# Designing a nanobody against an Oscillibacter Hpt domain

## The starting design

The starting design is a 123-residue nanobody (VHH) set against a mostly helical surface of an Hpt domain-containing protein from Oscillibacter sp.

Starting design: QVQLVETGGGLVQAGGSLRLSCVASGGTFRVLAMGWFRQAPGKERDFVAGIDWEDGSTYYQDSVKGRFTISRDNAKNTVYLQMNSLKPEDTAVYYCKAFVRDRTSTRRYGHVWGRGTLVTVSS

Target: MTLDQFYRAVGGTAAEAAPRLGGADHALRFLRLFPLDDSFPQLSEALGRGDVQTAFRAAHTLKGVAANLGLERLRALASDMTECLRRGDLSGAQARLAETETAYRRVLAALEELK

The predicted pose of the binder on its target:
């Protein structure tokens, strides 16, 4: 799977990531270590226990990481959850978790095939 | 299930060196990536260094680049962090993290943390 095929599969753009990361080679290295980012596991766990403040910080971090990597679909989903949590809408964020998890897992699976 | 055990922490003077090790064991798994995070007193846990298990690609936080080296031993499911030219601001609890996949399923992923090892750098 090429870098272009990767971004098509996950709903993002290499153009937004590559210039910010100093080119395609740097973008690839940064992407391959995305699975070590703990934001989504933290978000999922915090929502499971109703911890709105921890969930907000995790969602906000996930949004920022996704933006830096050009993962636009994941960024948009994380942004929607961040806004729910900013206003204290726990139920709204919980309702969005399944779709966000699907996008997150798609990134993980696509990264395995990127090499 | 999968467990991570860090070793090699301790007290060291500024300018000194330490080598951290982290062994992944238990269960049936394939390591996909491993890395080191650290948490200084009163701060959030921050990324330090990571290594991709397949091709050995590495990434470092800017503040440690050139001083710290991450490496791996695939046969032992072990990641290392060689820390040189240590500074007092490197004082933290260092945590190992692994991203793993269940050997029996290509879609079951796991995030695993170690208990941490304390590194203290005195001036």
């Amino acid at each position: 799977m090429t870098l272009d095929q990767f971004y098509r599969a996950v709903g993002g753009t290499a153009a937004e990531a590559a210039p910010r990361l100093g080119g395609a080679d740097h973008a690839l290295r940064f992407l391959r270590l995305f699975p070590l980012d703990d934001s989504f596991p933290q978000l999922s766990e915090a929502l499971g226990r109703g911890d709105v403040q921890t969930a907000f910080r995790a969602a906000h971090t996930l949004k920022g990481v996704a933006a830096n990597l050009g993962l636009e679909r994941l960024r948009a989903l994380a942004s929607d959850m961040t806004e729910c949590l900013r206003r204290g809408d726990l139920s709204g964020a919980q309702a969005r978790l399944a779709e966000t998890e699907t996008a997150y897992r798609r990134v993980l699976a696509a990264l395995e095939e990127l090499k | 299930q999968v467990q991570l055990v860090e070793t090699g922490g301790g007290l060291v003077q500024a300018g000194g060196s330490l080598r951290l090790s982290c062994v992944a064991s238990g269960g049936t798994f394939r390591v996909l990536a491993m890395g080191w995070f650290r948490q200084a007193p009163g701060k959030e846990r921050d990324f330090v260094a990571g290594i991709d298990w397949e091709d050995g690609s590495t990434y470092y936080q800017d503040s440690v680049k050139g001083r710290f080296t991450i490496s791996r031993d695939n046969a032992k499911n072990t990641v290392y962090l060689q820390m040189n030219s240590l500074k007092p601001e490197d004082t933290a609890v260092y945590y190992c993290k692994a991203f793993v996949r269940d050997r029996t399923s290509t879609r079951r992923y796991g995030h695993v943390w170690g208990r941490g090892t304390l590194v203290t750098v005195s001036s």

Numbering runs sequentially along each chain, not by an antibody scheme. All structures and interface effects here are computed, not measured.

The binder's CDR1 lies against target L36 and E112, and CDR2 meets target F30, R32 and L33. CDR3 stretches from target P35–P41 across to Y104, L108 and E112. Each round alters the parent sequence, the best design so far. Residues belong to the binder unless marked as the target's.

## The surface around target F30–D38

Round 1. K97 in CDR3 lies against target L36, hydrogen-bonds to its backbone and forms a salt bridge with target D38. M34 only grazes target L36. What do M34L and K97Y do together?

Result: A large predicted loss, with no reliable binding pose. Tyrosine cannot supply lysine's positive charge, a likely cause, although M34L may contribute.

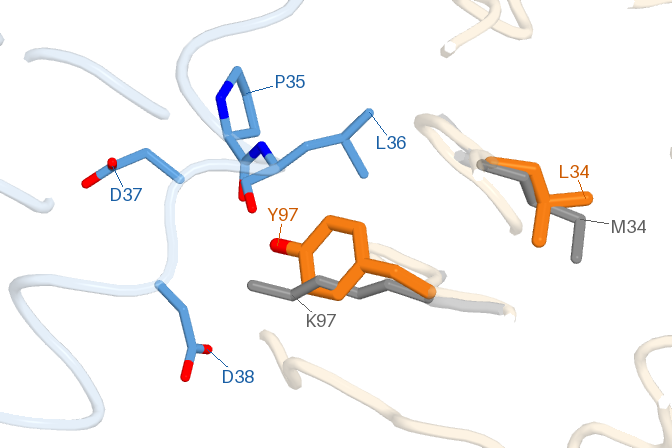
K97Y and M34L overlaid on the parent's pose near target L36 and D38, with old side chains gray, new ones orange and target residues blue. In every panel, a dashed line is a polar contact in that particular model; the discussion ignores those that don't recur across predictions.

Round 2. D55 pairs with target R32, F99 rests on target P35 and L108, and Y109 contacts target L108 and hydrogen-bonds to target E112. How does the combination D55E, F99D and Y109W fare?

Result: It is far inferior by the score, and its placement is uncertain. Putting aspartate against a nonpolar patch is plausibly costly, but the replacements cannot be separated.

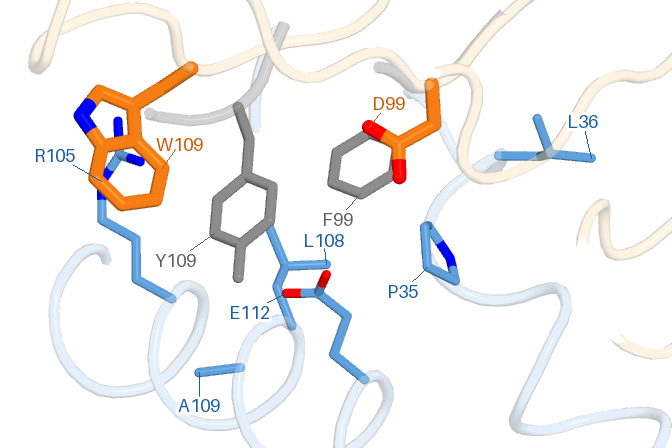
Y109W and F99D overlaid on the parent's pose near target P35, L108 and E112.

Round 3. Y59 in CDR2 sits on target F30 and L33. What happens with Y59I?

Result: A large predicted gain, and Y59I enters the parent sequence. Isoleucine keeps those contacts and reaches target R29, while D52 settles against target R32. A compact, branched hydrocarbon probably fits this patch better than a long phenol ring.

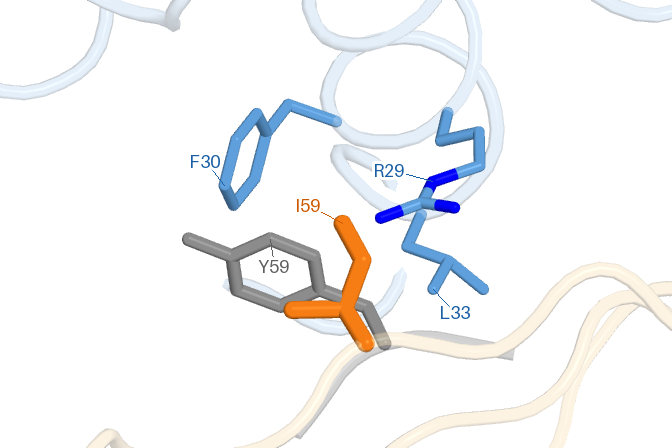
Y59I beside target R29, F30 and L33.

Round 4. G50 skims target L33 and L36, while F99 and Y109 share target L108. What follows from G50A, F99Y and Y109K?

Result: Predicted affinity decreases sharply, and no dependable pose emerges. Added bulk at 50, a hydroxyl at 99 or the missing ring at 109 could each be responsible.

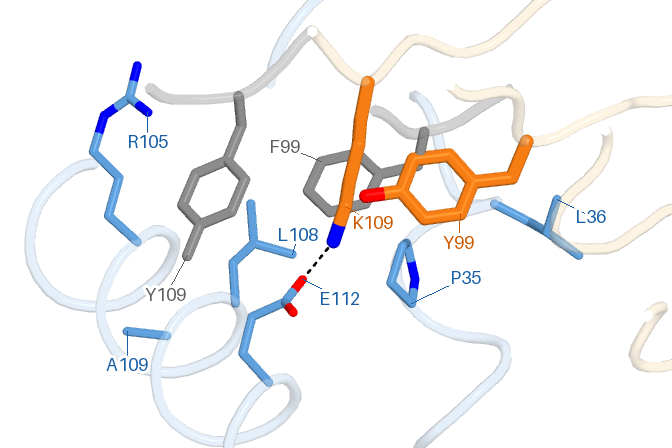
F99Y and Y109K near target P35, L108 and E112.

Round 5. A33 in CDR1 touches target L36, and S57 in CDR2 brushes target R29, R32 and L33. What is the effect of A33V with S57G?

Result: The pair is predicted to boost binding, and both are carried forward. V33 spans target L33, P35 and L36, whereas G57 has no lasting contact. Fuller hydrophobic packing is a reasonable explanation, though neither replacement is tested alone. R107 also gains a salt bridge to target E101 and a backbone hydrogen bond to target R105, whose like charge now lies close.

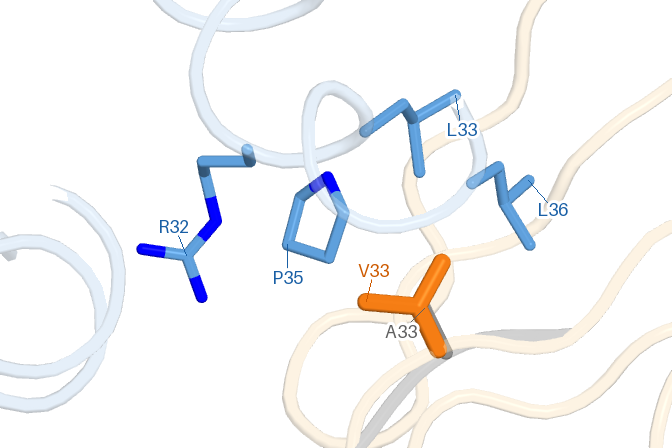
A33V beside target L33, P35 and L36.

## The CDR3 footprint and neighboring loops

Round 6. H111 lies against target P41 and hydrogen-bonds to target Y104. How does H111R compare?

Result: It is computed to be unfavorable. Arginine keeps the bond to target Y104 and adds bonds to the backbone of target P35 and D37, but leaves target P41. Salt bridges from R107 and R108 also disappear. The compact ring may suit this spot better than a long, flexible chain.

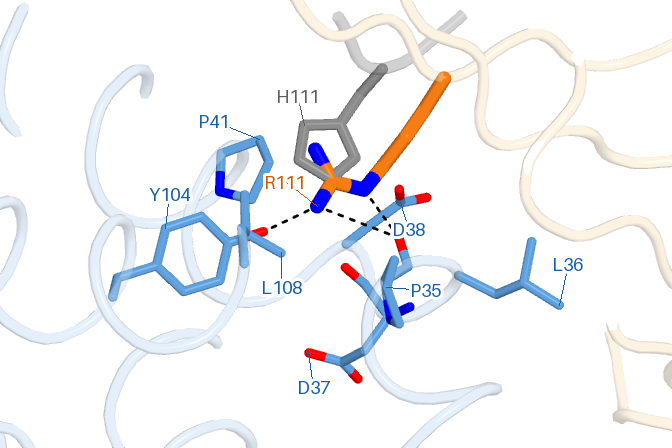
H111R among target P35, D37, P41 and Y104.

Round 7. L32 leans on target E112, while G35 and I51 make only glancing contact with target L36 and L33, respectively. What comes of L32P, G35H and I51T?

Result: A large predicted loss, without a credible pose. Proline restricts the backbone, histidine may crowd target L36, and threonine may weaken the nanobody's core. Any of these could matter.

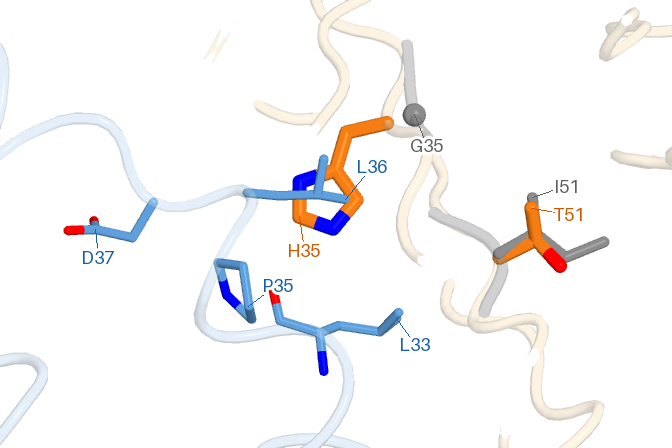
G35H and I51T overlaid on the parent's pose near target L33 and L36.

Round 8. Y109 combines packing against target L108 and E112 with a hydrogen bond to the latter. What does Y109N alone do?

Result: Predicted affinity decreases. Asparagine retains the hydrogen bond but loses the packing, and R101 and R107 lose contacts too. This suggests that the ring's broad surface matters beyond its hydroxyl.

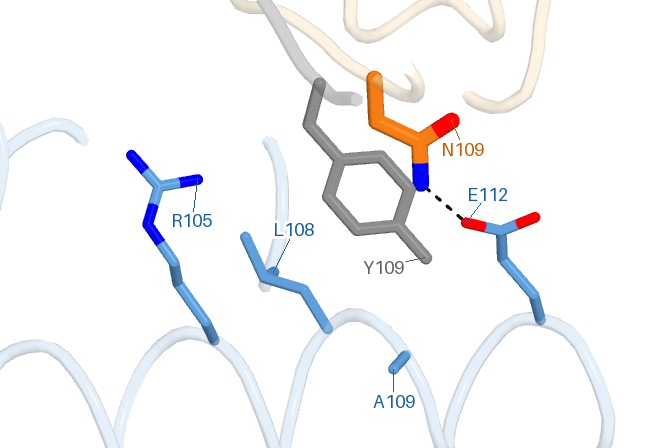
Y109N near target L108 and E112.

Round 9. D52 rests against target R32, and both R101 and R108 form salt bridges with target E112. How do D52Q, R101I and R108Q fare together?

Result: They are predicted to diminish binding greatly. Q52 and I101 scarcely reach the target, and Q108 has no stable contact. Removing charges that complement the target probably explains this, although the individual shares are unknown.

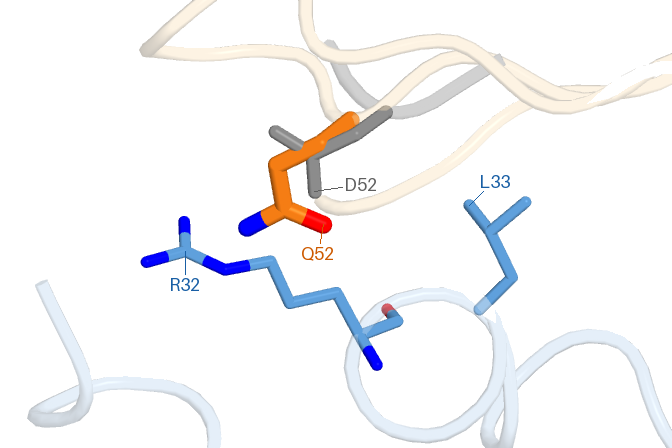
D52Q near target R32 and L33.

## CDR2 and the central patch

Round 10. I59 covers target R29, F30 and L33. Now that V33 and G57 are present, what does the reversal I59Y do?

Result: The variant is inferior by the score. Tyrosine touches the same residues, so reaching target R29 cannot by itself explain isoleucine's advantage. Shape may matter more, and the distant salt bridges from R107 and R108 are also lost.

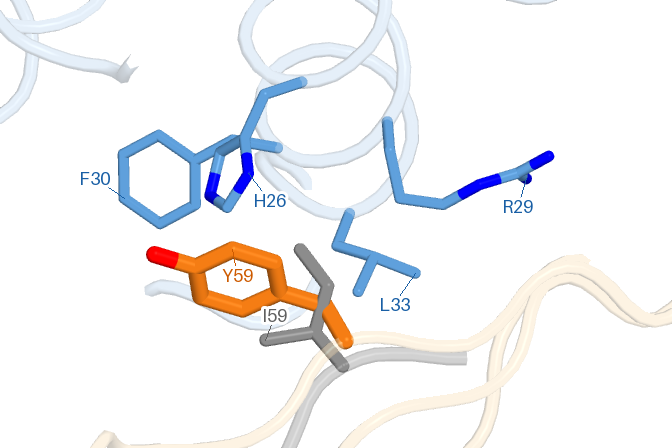
I59Y beside target R29, F30 and L33.

Round 11. M34 is at the fringe of target L36, and T58 lightly touches target R29 and L33. What do M34I and T58D bring?

Result: A predicted loss. D58 gains a salt bridge and a backbone hydrogen bond with target R29, but R107 and R108 lose their salt bridges. I34 remains peripheral. The local contacts do not explain the decline, and a new ion pair evidently guarantees no gain.

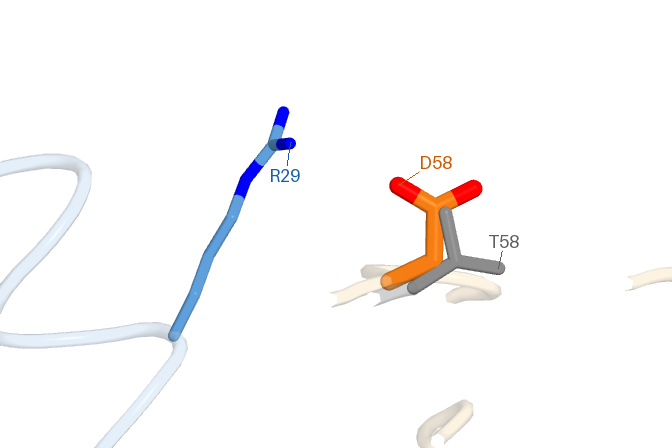
T58D beside target R29.

Round 12. F99 bridges target P35 and L108, and Y109 covers target L108 and E112. What happens with F99I and Y109S?

Result: The pair is computed to be strongly unfavorable. I99 keeps only target P35, and S109 only the hydrogen bond to target E112. Neither packs against target L108, suggesting that smaller side chains leave this hydrophobic residue poorly covered.

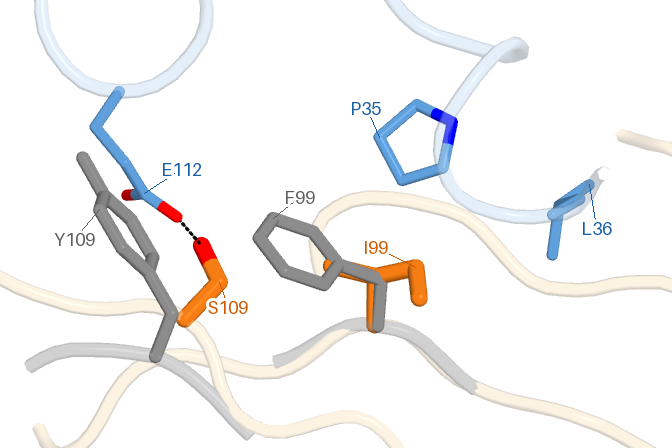
Y109S and F99I near target P35, L36 and E112, with the parent overlaid on the new pose.

## The charged rim

Round 13. R30 in CDR1 forms a salt bridge with target E112. What does the charge reversal R30E do?

Result: Predicted affinity is essentially unchanged, and the parent sequence stays. E30 makes no persistent contact, and R107 and R108 lose their salt bridges, while E54 gains one with target R32. Exposed ion pairs like these may contribute little because water competes for them.

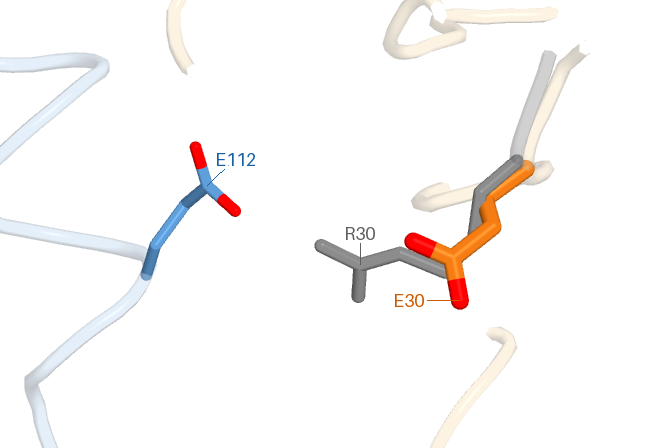
R30E near target E112.

Round 14. R107 pairs with target E101 and hydrogen-bonds through its backbone to target R105, a nearby like charge. How does R107S compare?

Result: It is about level by the score and is not adopted. Serine keeps the backbone bond, and the lost attraction may be offset by relief from repulsion.

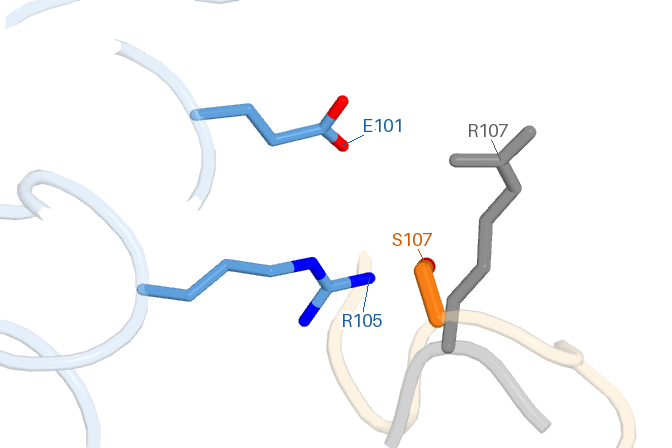
R107S near target E101 and R105.

Round 15. Starting again from R107, between target E101 and R105, what does R107D do?

Result: Again there is no clear predicted change, so arginine remains. Aspartate hardly contacts target R105, and the backbone bond is gone. With positive, neutral and negative side chains faring alike, this position seems to contribute little.

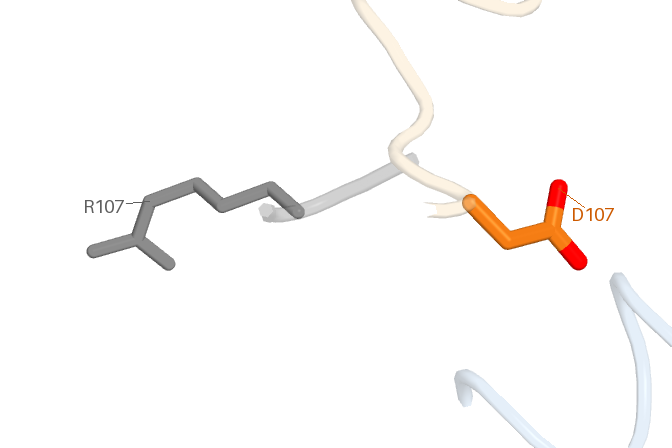
R107D, with the parent overlaid on the new pose and no target residue close enough to draw.

## CDR1 and CDR3 around target P35 and L108

Round 16. L32 contacts target E112, V33 lies across target L33, P35 and L36, and T58 grazes target R29 and L33. What is the effect of L32T, V33L and T58A?

Result: Predicted affinity increases, and all three join the parent sequence. Binder L33 covers the same residues as valine, T32 has no steady contact, and A58 remains marginal. R101 gains a hydrogen bond to the backbone of target L108, and K97 and Y109 add packing, while salt bridges from D55 to target R32 and from R107 to target E101 lapse. Leucine may fill the patch more fully, but no replacement can be credited alone.

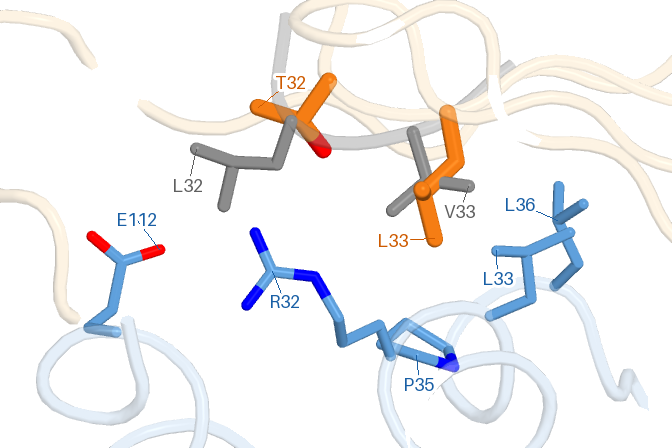
V33L and L32T near target L33, P35, L36 and E112.

Round 17. G35, which has no side chain, lies just within reach of target L36. What does G35W do?

Result: It is predicted to diminish binding severely, and no convincing pose remains. There is probably no room for a large ring here, consistent with the G35H variant in round 7.

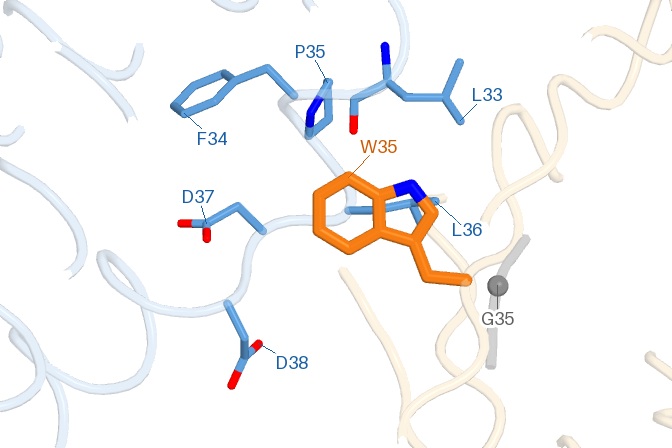
G35W overlaid on the parent's pose near target P35, L36 and D37.

Round 18. F99 rests on target P35 and L108, and Y109 now lies along target Y104, R105 and L108. How do F99E and Y109L fare?

Result: A large predicted loss, with the binder's position unresolved. Burying a carboxylate and removing both aromatic rings are plausible causes that cannot be disentangled.

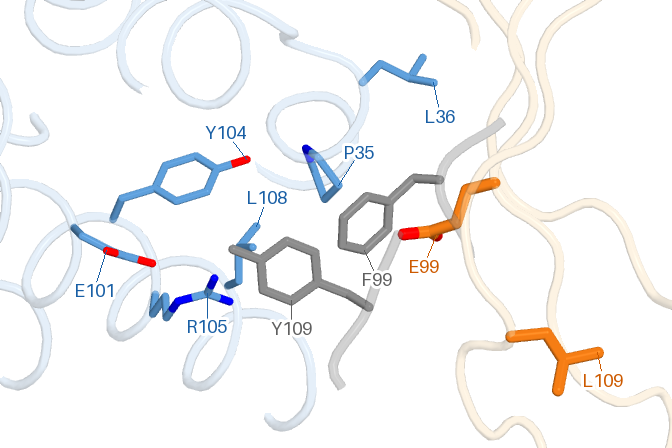
F99E and Y109L near target P35, Y104, R105 and L108.

## What the target wants

The best design comes from round 16 and carries L32T, A33L, S57G, T58A and Y59I. It is far superior to the start by the score, and its interface is predicted with confidence.

Final design: QVQLVETGGGLVQAGGSLRLSCVASGGTFRVTLMGWFRQAPGKERDFVAGIDWEDGGAIYQDSVKGRFTISRDNAKNTVYLQMNSLKPEDTAVYYCKAFVRDRTSTRRYGHVWGRGTLVTVSS

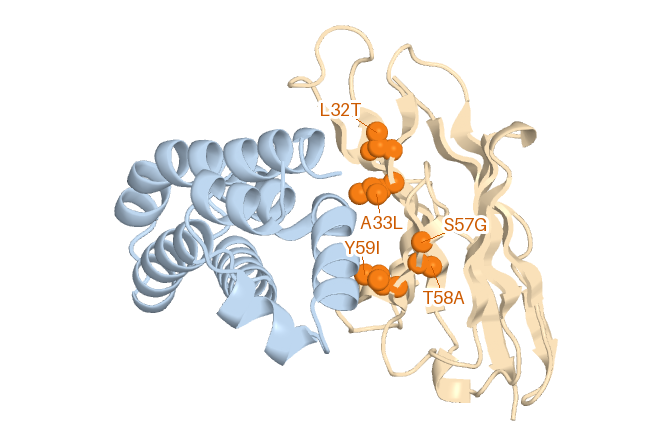
The final complex, with the target pale blue, the binder pale orange and side chains that differ from the start as orange spheres.

The predictions favor nonpolar side chains over the target's hydrophobic center: isoleucine at 59 against target R29, F30 and L33, and leucine at 33 against target L33, P35 and L36. They also favor keeping F99 and Y109 over target L108, although position 99 is only ever changed alongside 109.

Around that center, the preferred design has K97 at target L36 and D38, H111 at target P41 and Y104, R101 at target E112, and D52 and D55 at target R29. Of these, only H111 is tested alone. Charge at 30 and 107 appears largely optional.

The predictions argue against bulk at 35, a small polar residue at 109 and, less directly, an acid at 99. Here, close hydrophobic fit appears to count for more than extra exposed salt bridges.